Nanobody variants against UPF0102 protein EBY57_06105

The target was UPF0102 protein EBY57_06105 from Actinomycetota.

Target sequence: MADSYRRGVLAERRVALNYQRCGFVVLERNWRCRAGELDLIVARDSTLVIVEVKWRRSAHFGGPAAAVTETKQSRMRAATAIWLAEHPEWSQRDDVAMRFDVAAVTGGEINILESAF

Starting nanobody, numbered sequentially along the chain: QVQLVETGGGLVQPGGSLRLSCTASGFTFSDYFMTWYRQAPGKQRELVAVILADGSSTNYTDSVRGRFTISRDNTKNMVYLQMNSLKPEDTAVYYCNVDLDKSWGQGTQVTVSS

A model of the two together, with the target as the first chain:
């Protein structure tokens, strides 16, 4: 339990660094509301990205790197609506491109599936 | 095709109540969270309330918390907004919305005035 939890925290930090190296700034880490939870929210220019971080101990053939259940997707989108309502600097802009990414972390590798859902 | 039709708006005095209804069609209603938004004259559209697909959780903007109640009936494909203790600042066109969709219906006008 504690090992898995700590590896999850480290995976999220590594994913955040990966986005930062690509010019994104981190707006939120582990943001929560009644509707759901958002692992990372990052932004670059007019692009806003909500990132789900999935950690696995190992990569196997056809590993489920990208799978996010429809229920989880719905809760993430609802949480995003609530976050946007609290951040008019984003929700009032007409030029924002928003997407949902999945970052699959296996061993020492990070694989980003952009616009996963 | 997704269709959302808002009804139940009207003119009411401060302290009064209204119940808005939204009829949804063209999609699997029970799969998606629903939201009420409002837009007052000269202002940006703002979130009022959110309800999860199964109705298990709700969220409200601070200015309406305790006065407004969002609910849904997945057997009738309906979402509701019960608005109590209405104030002049609640005057707006109210819209329902599905998920993070960018398409809006006509909305329903709520006017709170003496």
């Amino acid at each position: 339990m504690a090992d898995s939890y700590r590896r999850g925290v480290l995976a999220e930090r590594r994913v955040a660094l990966n986005y930062q190296r690509c010019g994104f700034v981190v707006l939120e880490r582990n943001w929560r509301c009644r509707a759901g939870e958002l692992d990372l929210i990052v932004a670059r220019d007019s692009t806003l990205v909500i990132v789900e971080v999935k950690w696995r101990r190992s990569a196997h053939f056809g590993g489920p790197a990208a799978a996010v259940t429809e229920t989880k997707q719905s809760r993430m989108r609802a949480a995003t609506a609530i976050w946007l309502a609290e951040h008019p600097e984003w929700s009032q802009r007409d030029d924002v491109a928003m997407r949902f990414d999945v970052a699959a972390v296996t061993g020492g590798e990070i694989n980003i599936l952009e616009s996963a859902f | 095709q997704v269709q959302l039709v808002e009804t139940g708006g009207g003119l009411v005095q401060p302290g009064g109540s209204l119940r808005l209804s939204c009829t949804a069609s063209g999609f699997t209603f029970s799969d998606y969270f629903m939201t009420w938004y409002r837009q007052a004259p000269g202002k940006q559209r703002e979130l009022v309330a959110v309800i999860l697909a199964d109705g298990s959780s709700t969220n409200y903007t601070d200015s309406v918390r305790g006065r407004f109640t969002i609910s849904r009936d997945n057997t009738k494909n309906m979402v509701y907004l019960q608005m109590n203790s209405l104030k002049p600042e609640d005057t707006a066109v109210y819209y329902c919305n599905v998920d993070l969709d960018k398409s809006w219906g006509q909305g329903t006008q709520v006017t709170v005035s003496s």

All structures and binding outcomes here were predicted by computation, and none was measured.

Variant 1. F33R/T58I/D99E, spanning all three CDRs, sent computed binding sharply down. In the parent, initially the starting nanobody, F33 lay against the target's helical R77, A78 and A81, D99 formed a salt bridge with R77, and T58 grazed target R34. The variant could not be placed reliably. An arginine facing R77 may have been repelled, but the swaps were not tested separately.

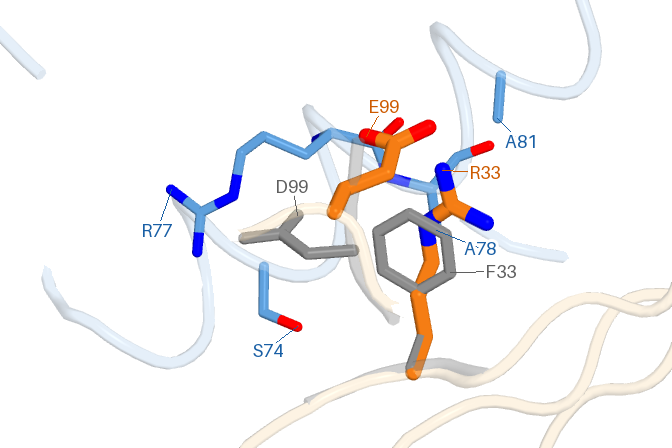
F33R and D99E near target S74, R77, A78 and A81, with the variant laid onto the parent's pose, old side chains gray, new ones orange and target residues blue. Each close-up shows one of several predicted models, with close polar atoms joined by dashes; the discussion ignores those that don't recur across predictions.

Variant 2. F33V, alone in CDR1, was predicted to be severely damaging, and no dependable pose emerged. Alanines such as target A78 and A81 leave a shallow surface that a broad ring can cover. Valine kept the hydrophobic character but probably lacked the reach.

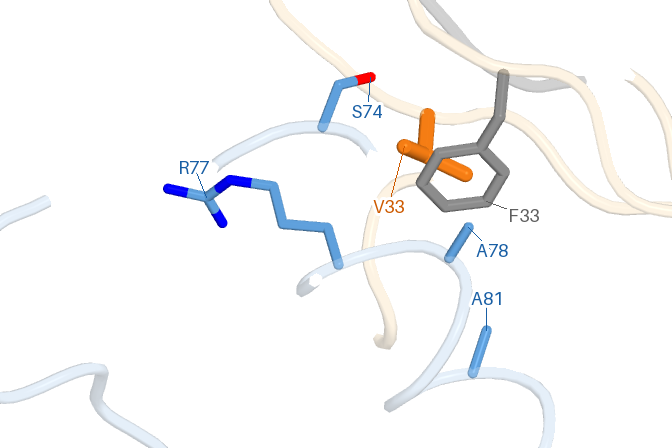
F33V beside target S74, R77, A78 and A81.

Variant 3. With L52R/S57I in CDR2, computed binding fell steeply. The parent's L52 had rested on target loop residue A35, while S57 hydrogen-bonded to the backbone of R34. The new arrangement was uncertain, though added bulk and a positive charge near the target's arginines were plausible liabilities.

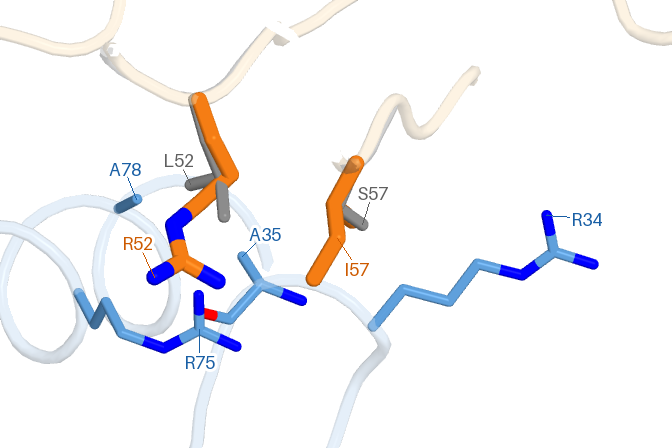
L52R and S57I near target R34, A35, R75 and A78, with the variant laid onto the parent's pose.

Variant 4. F33L/N59W, in CDR1 and CDR2, was predicted to be damaging. Leucine retained target R77 and A78 but no longer reached A81, while tryptophan met target I82 as asparagine had. Binder L100 gained target M98, but V50 left I82 and S57 lost its backbone hydrogen bond. Given variant 2, the missing ring was the likelier cause.

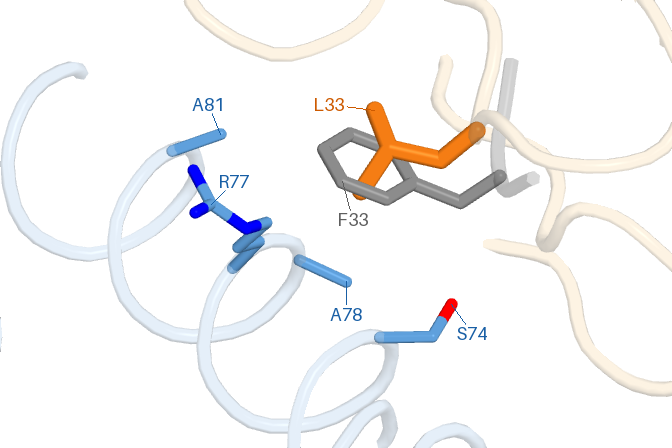
F33L beside target S74, R77, A78 and A81.

Variant 5. Y32W in CDR1 was predicted to be tolerated, with no real change, and the parent was kept. Tyrosine had only brushed target S74 and R77, and tryptophan only brushed R77. Binder L47 picked up target I82 and L100 picked up M98, without net benefit. Position 32 appeared peripheral.

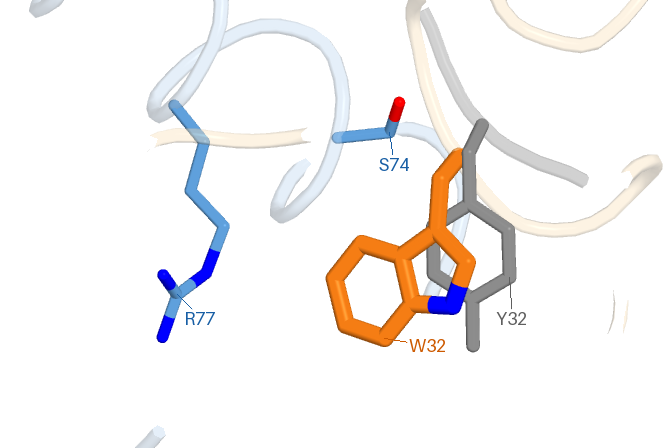
Y32W near target S74 and R77.

Variant 6. Computed binding went up with N59P in CDR2, and this variant became the parent. Asparagine had contacted only target I82, whereas proline also lay against R34 and A35. Its compact, nonpolar ring seemed to suit the junction between the target's loop and helix.

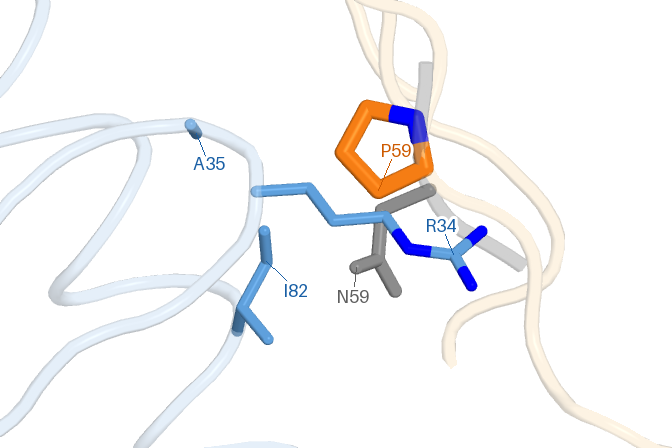
N59P with target R34, A35 and I82.

Variant 7. F33M in CDR1 drove computed binding far down. Like leucine, methionine kept target R77 and A78 but gave up A81. CDR2 loosened too: V50 lost target I82, L52 lost its packing on R75, and S57 lost its bond to R34. A flexible chain apparently could not seat the nanobody as the flat ring did.

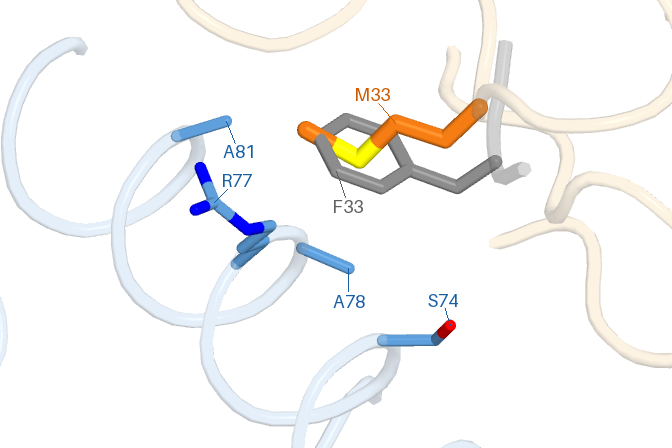
F33M beside target S74, R77, A78 and A81.

Variant 8. F33Y/D99V/K102W, in CDR1 and CDR3, was predicted to be highly damaging. The swaps added a hydroxyl to the ring covering target A78 and A81, removed the acid near R77, and enlarged a residue that had grazed target V96. Without a credible pose, the loss could not be assigned among them.

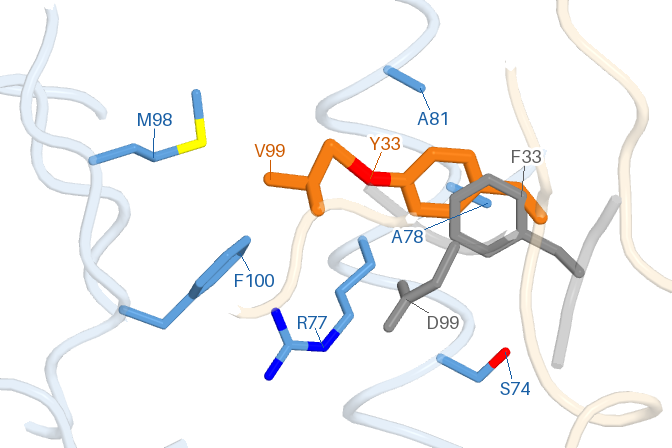
F33Y and D99V near target S74, R77, A78, A81, M98 and F100.

Variant 9. L100V in CDR3 lowered computed binding greatly and left the pose unresolved. Leucine had reached past the target's helical R77 and A81 to F100 on a target strand. Valine, shorter and branched next to the backbone, probably could not fill that hydrophobic recess.

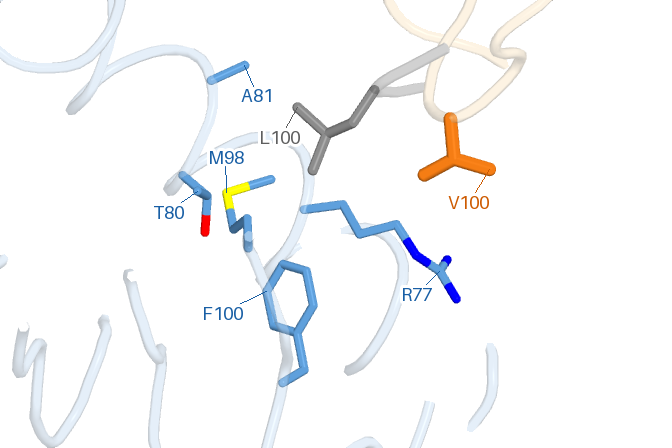
Binder L100V near target R77, T80, A81, M98 and F100.

Variant 10. For F33Y/L52F, in CDR1 and CDR2, the prediction was again severe damage. The parent's F33 had covered the target helix and L52 had leaned on R75, but the variant found no convincing placement. A hydroxyl against nonpolar alanines could have been costly, as could a bulky ring at 52.

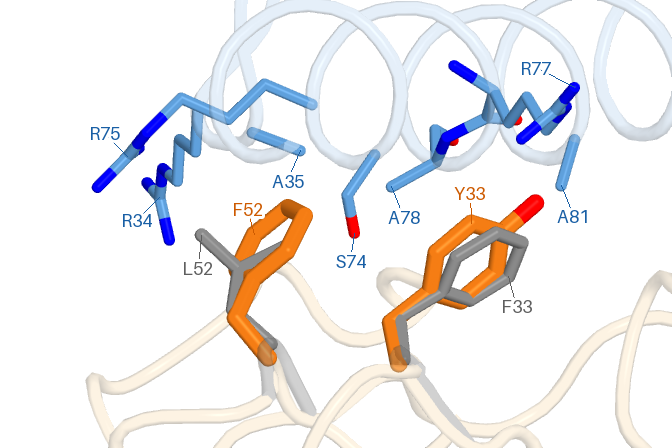
F33Y and L52F near target R34, A35, R75, R77, A78 and A81, with the variant laid onto the parent's pose.

Variant 11. Computed binding dropped heavily with L52V/P59V/L100F, in CDR2 and CDR3. Position 52 traded target R75 for A78, and position 59 kept I82 but traded R34 and A35 for A85. The new phenylalanine met target T80, L84, M98 and F100 while giving up R77 and A81. Binder Q44 and V50 also lost their packing on target Q92 and I82. The larger ring may have displaced the nanobody, although any of the swaps could have contributed.

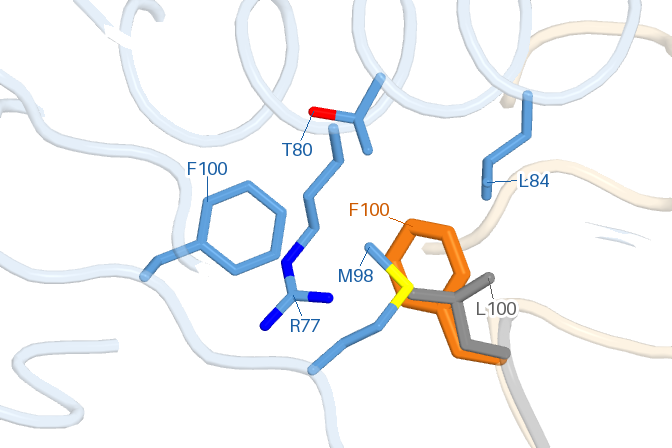
Binder L100F near target R77, T80, L84, M98 and F100, with the parent laid onto the variant's pose.

Variant 12. L100Y, alone in CDR3, was predicted to be very damaging and yielded no trustworthy pose. Tyrosine brought bulk and a polar tip to the place leucine had filled among target R77, A81 and F100. With variants 9 and 11, this suggested that the recess selected for shape as well as hydrophobicity.

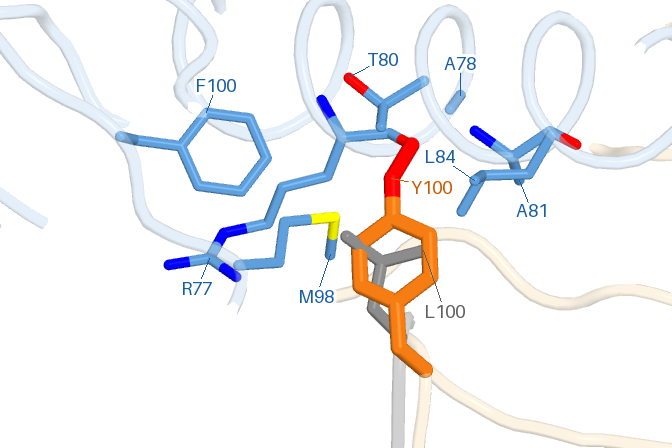
Binder L100Y near target R77, A78, T80, A81, L84, M98 and F100.

Variant 13. D99N in CDR3 took computed binding a long way down. Aspartate had only skimmed target R77 in this parent, and asparagine skimmed S74 and R77, yet the pose shifted. Binder V50 moved from target I82 to A81, L52 moved from R75 to R34, Q44 met D94, and S57 lost its hydrogen bond. Because the swap preserved size, the negative charge near R77 probably mattered more than the light contact implied.

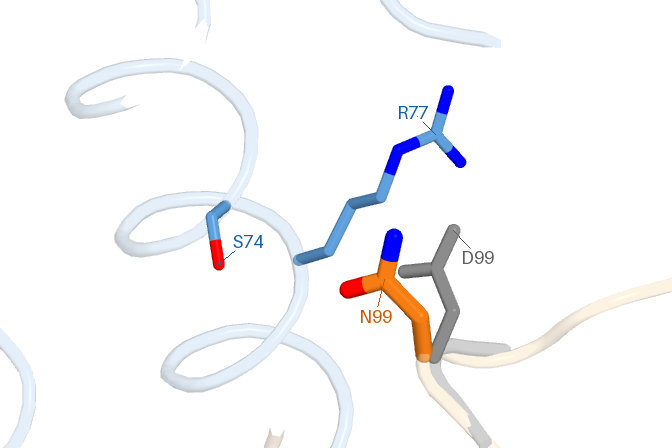
D99N near target S74 and R77.

Variant 14. D31R/V50P, in CDR1 and CDR2, was predicted to be damaging. Aspartate had grazed target S74, whereas arginine formed a salt bridge with E70, and proline kept valine's contact with I82. Binder T58 gained target A35 and K102 bonded to the V96 backbone, but S57 lost its bond to R34 and P59 left I82. Proline at 50 may have distorted CDR2 enough to outweigh the new charge pair.

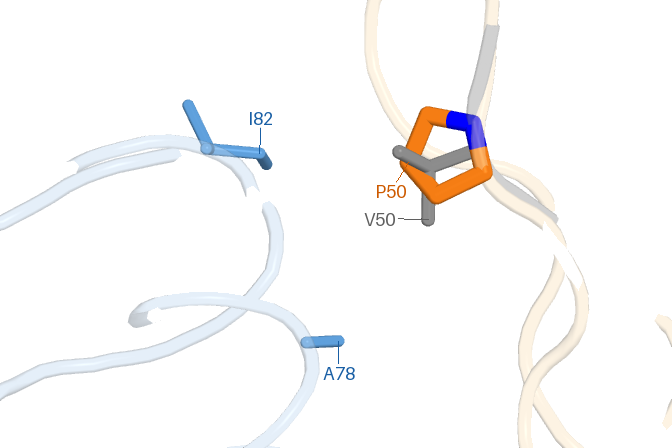
V50P beside target A78 and I82.

Variant 15. A large fall in computed binding followed L52F/S56G/S57R in CDR2. In the parent, L52 packed against target R75, S56 hydrogen-bonded to it, and S57 bonded to the R34 backbone. No reliable pose remained. Crowding, a lost hydroxyl and repulsion between arginines were all possible causes.

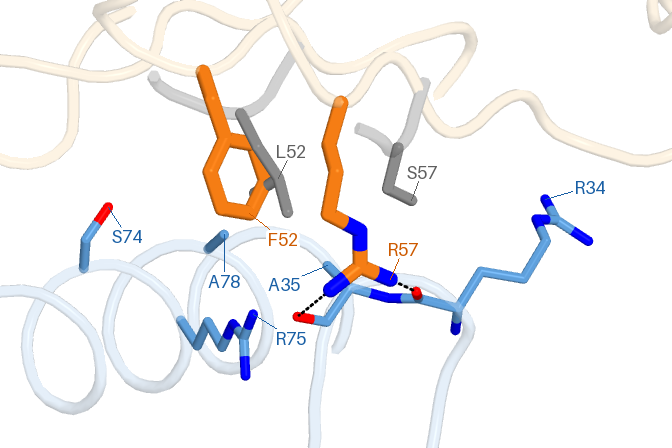
S57R and L52F near target R34, A35, S74, R75 and A78.

Variant 16. D31I in CDR1 left computed binding essentially level and was not carried forward. Isoleucine made only glancing contact with target E70 and S74, much as aspartate had with S74. Binder D54 gained a salt bridge with target R75 and D99 settled against R77, to no overall advantage. Position 31 evidently did not need its acid.

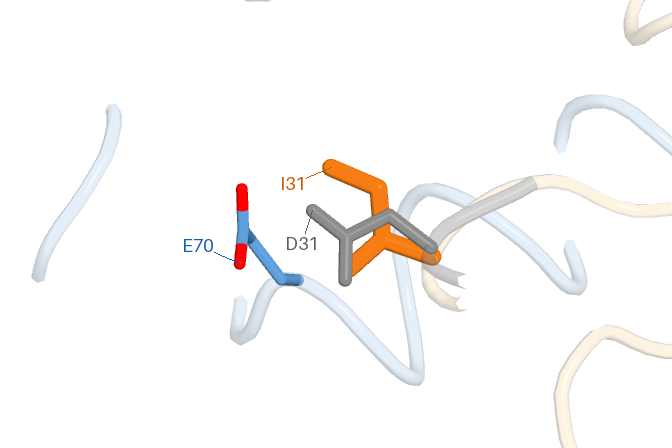
D31I near target E70.

Variant 17. S57A/D101S, in CDR2 and CDR3, was predicted to be advantageous and became the parent. Alanine gave up serine's hydrogen bond and merely brushed target R34, and neither residue at 101 held a lasting contact. Framework Q44 gained a hydrogen bond to target Q92. These contacts did not readily explain the gain, but they suggested that the bond from position 57 was dispensable.

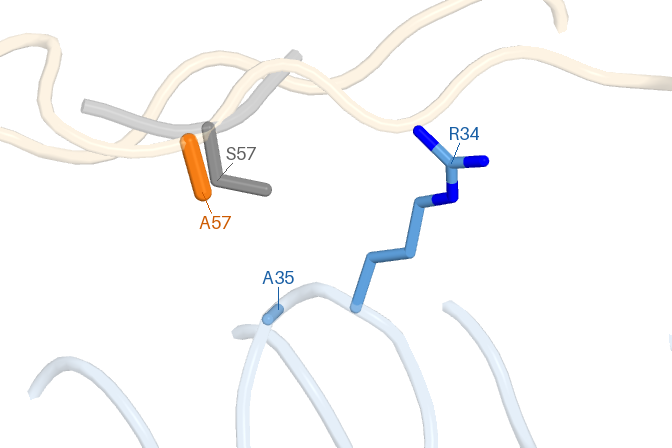
S57A beside target R34 and A35.

Variant 18. D31K/L52V/P59W, in CDR1 and CDR2, raised computed binding and was adopted as the parent. Lysine replaced a faint contact with target S74 by a salt bridge with E70. Valine kept R75 and added A35, while tryptophan kept I82 but released R34 and A35. Charge pairing and a closer fit at 52 were plausible contributors, though none was isolated. Both V52 and W59 had appeared in poorer variants, so their value may have depended on the accompanying swaps.

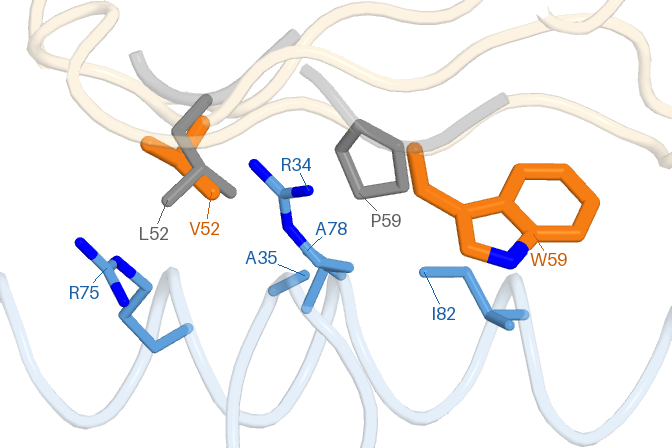
P59W and L52V with target R34, A35, R75, A78 and I82.

Variant 19. Y32W/V52N/S56N, in CDR1 and CDR2, was predicted to be strongly damaging. Tryptophan packed against target R77 where tyrosine had grazed S74, and binder L100 gained T80. However, neither asparagine held a stable contact, which removed V52's packing on A35 and R75 and S56's hydrogen bond to R75. Since Y32W had been tolerated in an earlier parent, the CDR2 swaps were the likelier cause.

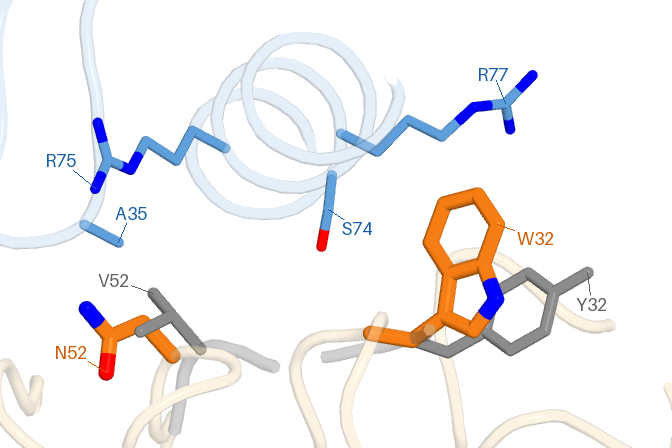
V52N and Y32W near target A35, S74, R75 and R77.

The best design was variant 18, which differed from the start by D31K/L52V/S57A/N59W/D101S. Its computed binding was far above that of the starting nanobody, and its interface was predicted with confidence.

Final sequence: QVQLVETGGGLVQPGGSLRLSCTASGFTFSKYFMTWYRQAPGKQRELVAVIVADGSATWYTDSVRGRFTISRDNTKNMVYLQMNSLKPEDTAVYYCNVDLSKSWGQGTQVTVSS

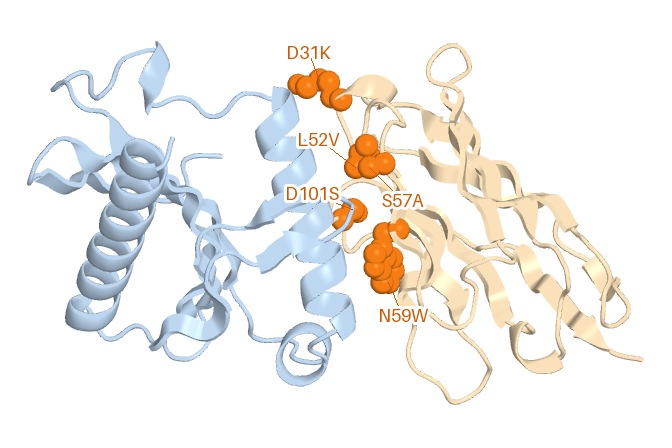
The final complex, with the target pale blue, the binder pale orange and side chains that differ from the start shown as orange spheres.

The predictions favored a binder with three anchors around target R77: phenylalanine at 33 covering R77, A78 and A81, aspartate at 99 pairing with R77, and leucine at 100 reaching target F100. Every variant that altered one of these fared worse, even with swaps as conservative as D99N or L100V.

Around the anchors, the favored design placed hydrophobic L47, V50 and W59 against target I82, and proline also served at 59. Position 52 did best with an aliphatic side chain near target A35 and R75, and position 57 with a small one beside R34. Polar contacts completed the interface, joining binder K31 to target E70, S56 to R75 and Q44 to Q92, while positions 31 and 32 each accepted a hydrophobic swap. On the weaker evidence of combined swaps, the predictions argued against proline at 50, aromatic or polar residues at 52, bulk at 57, losing serine at 56, and arginines facing the target's own R34, R75 and R77.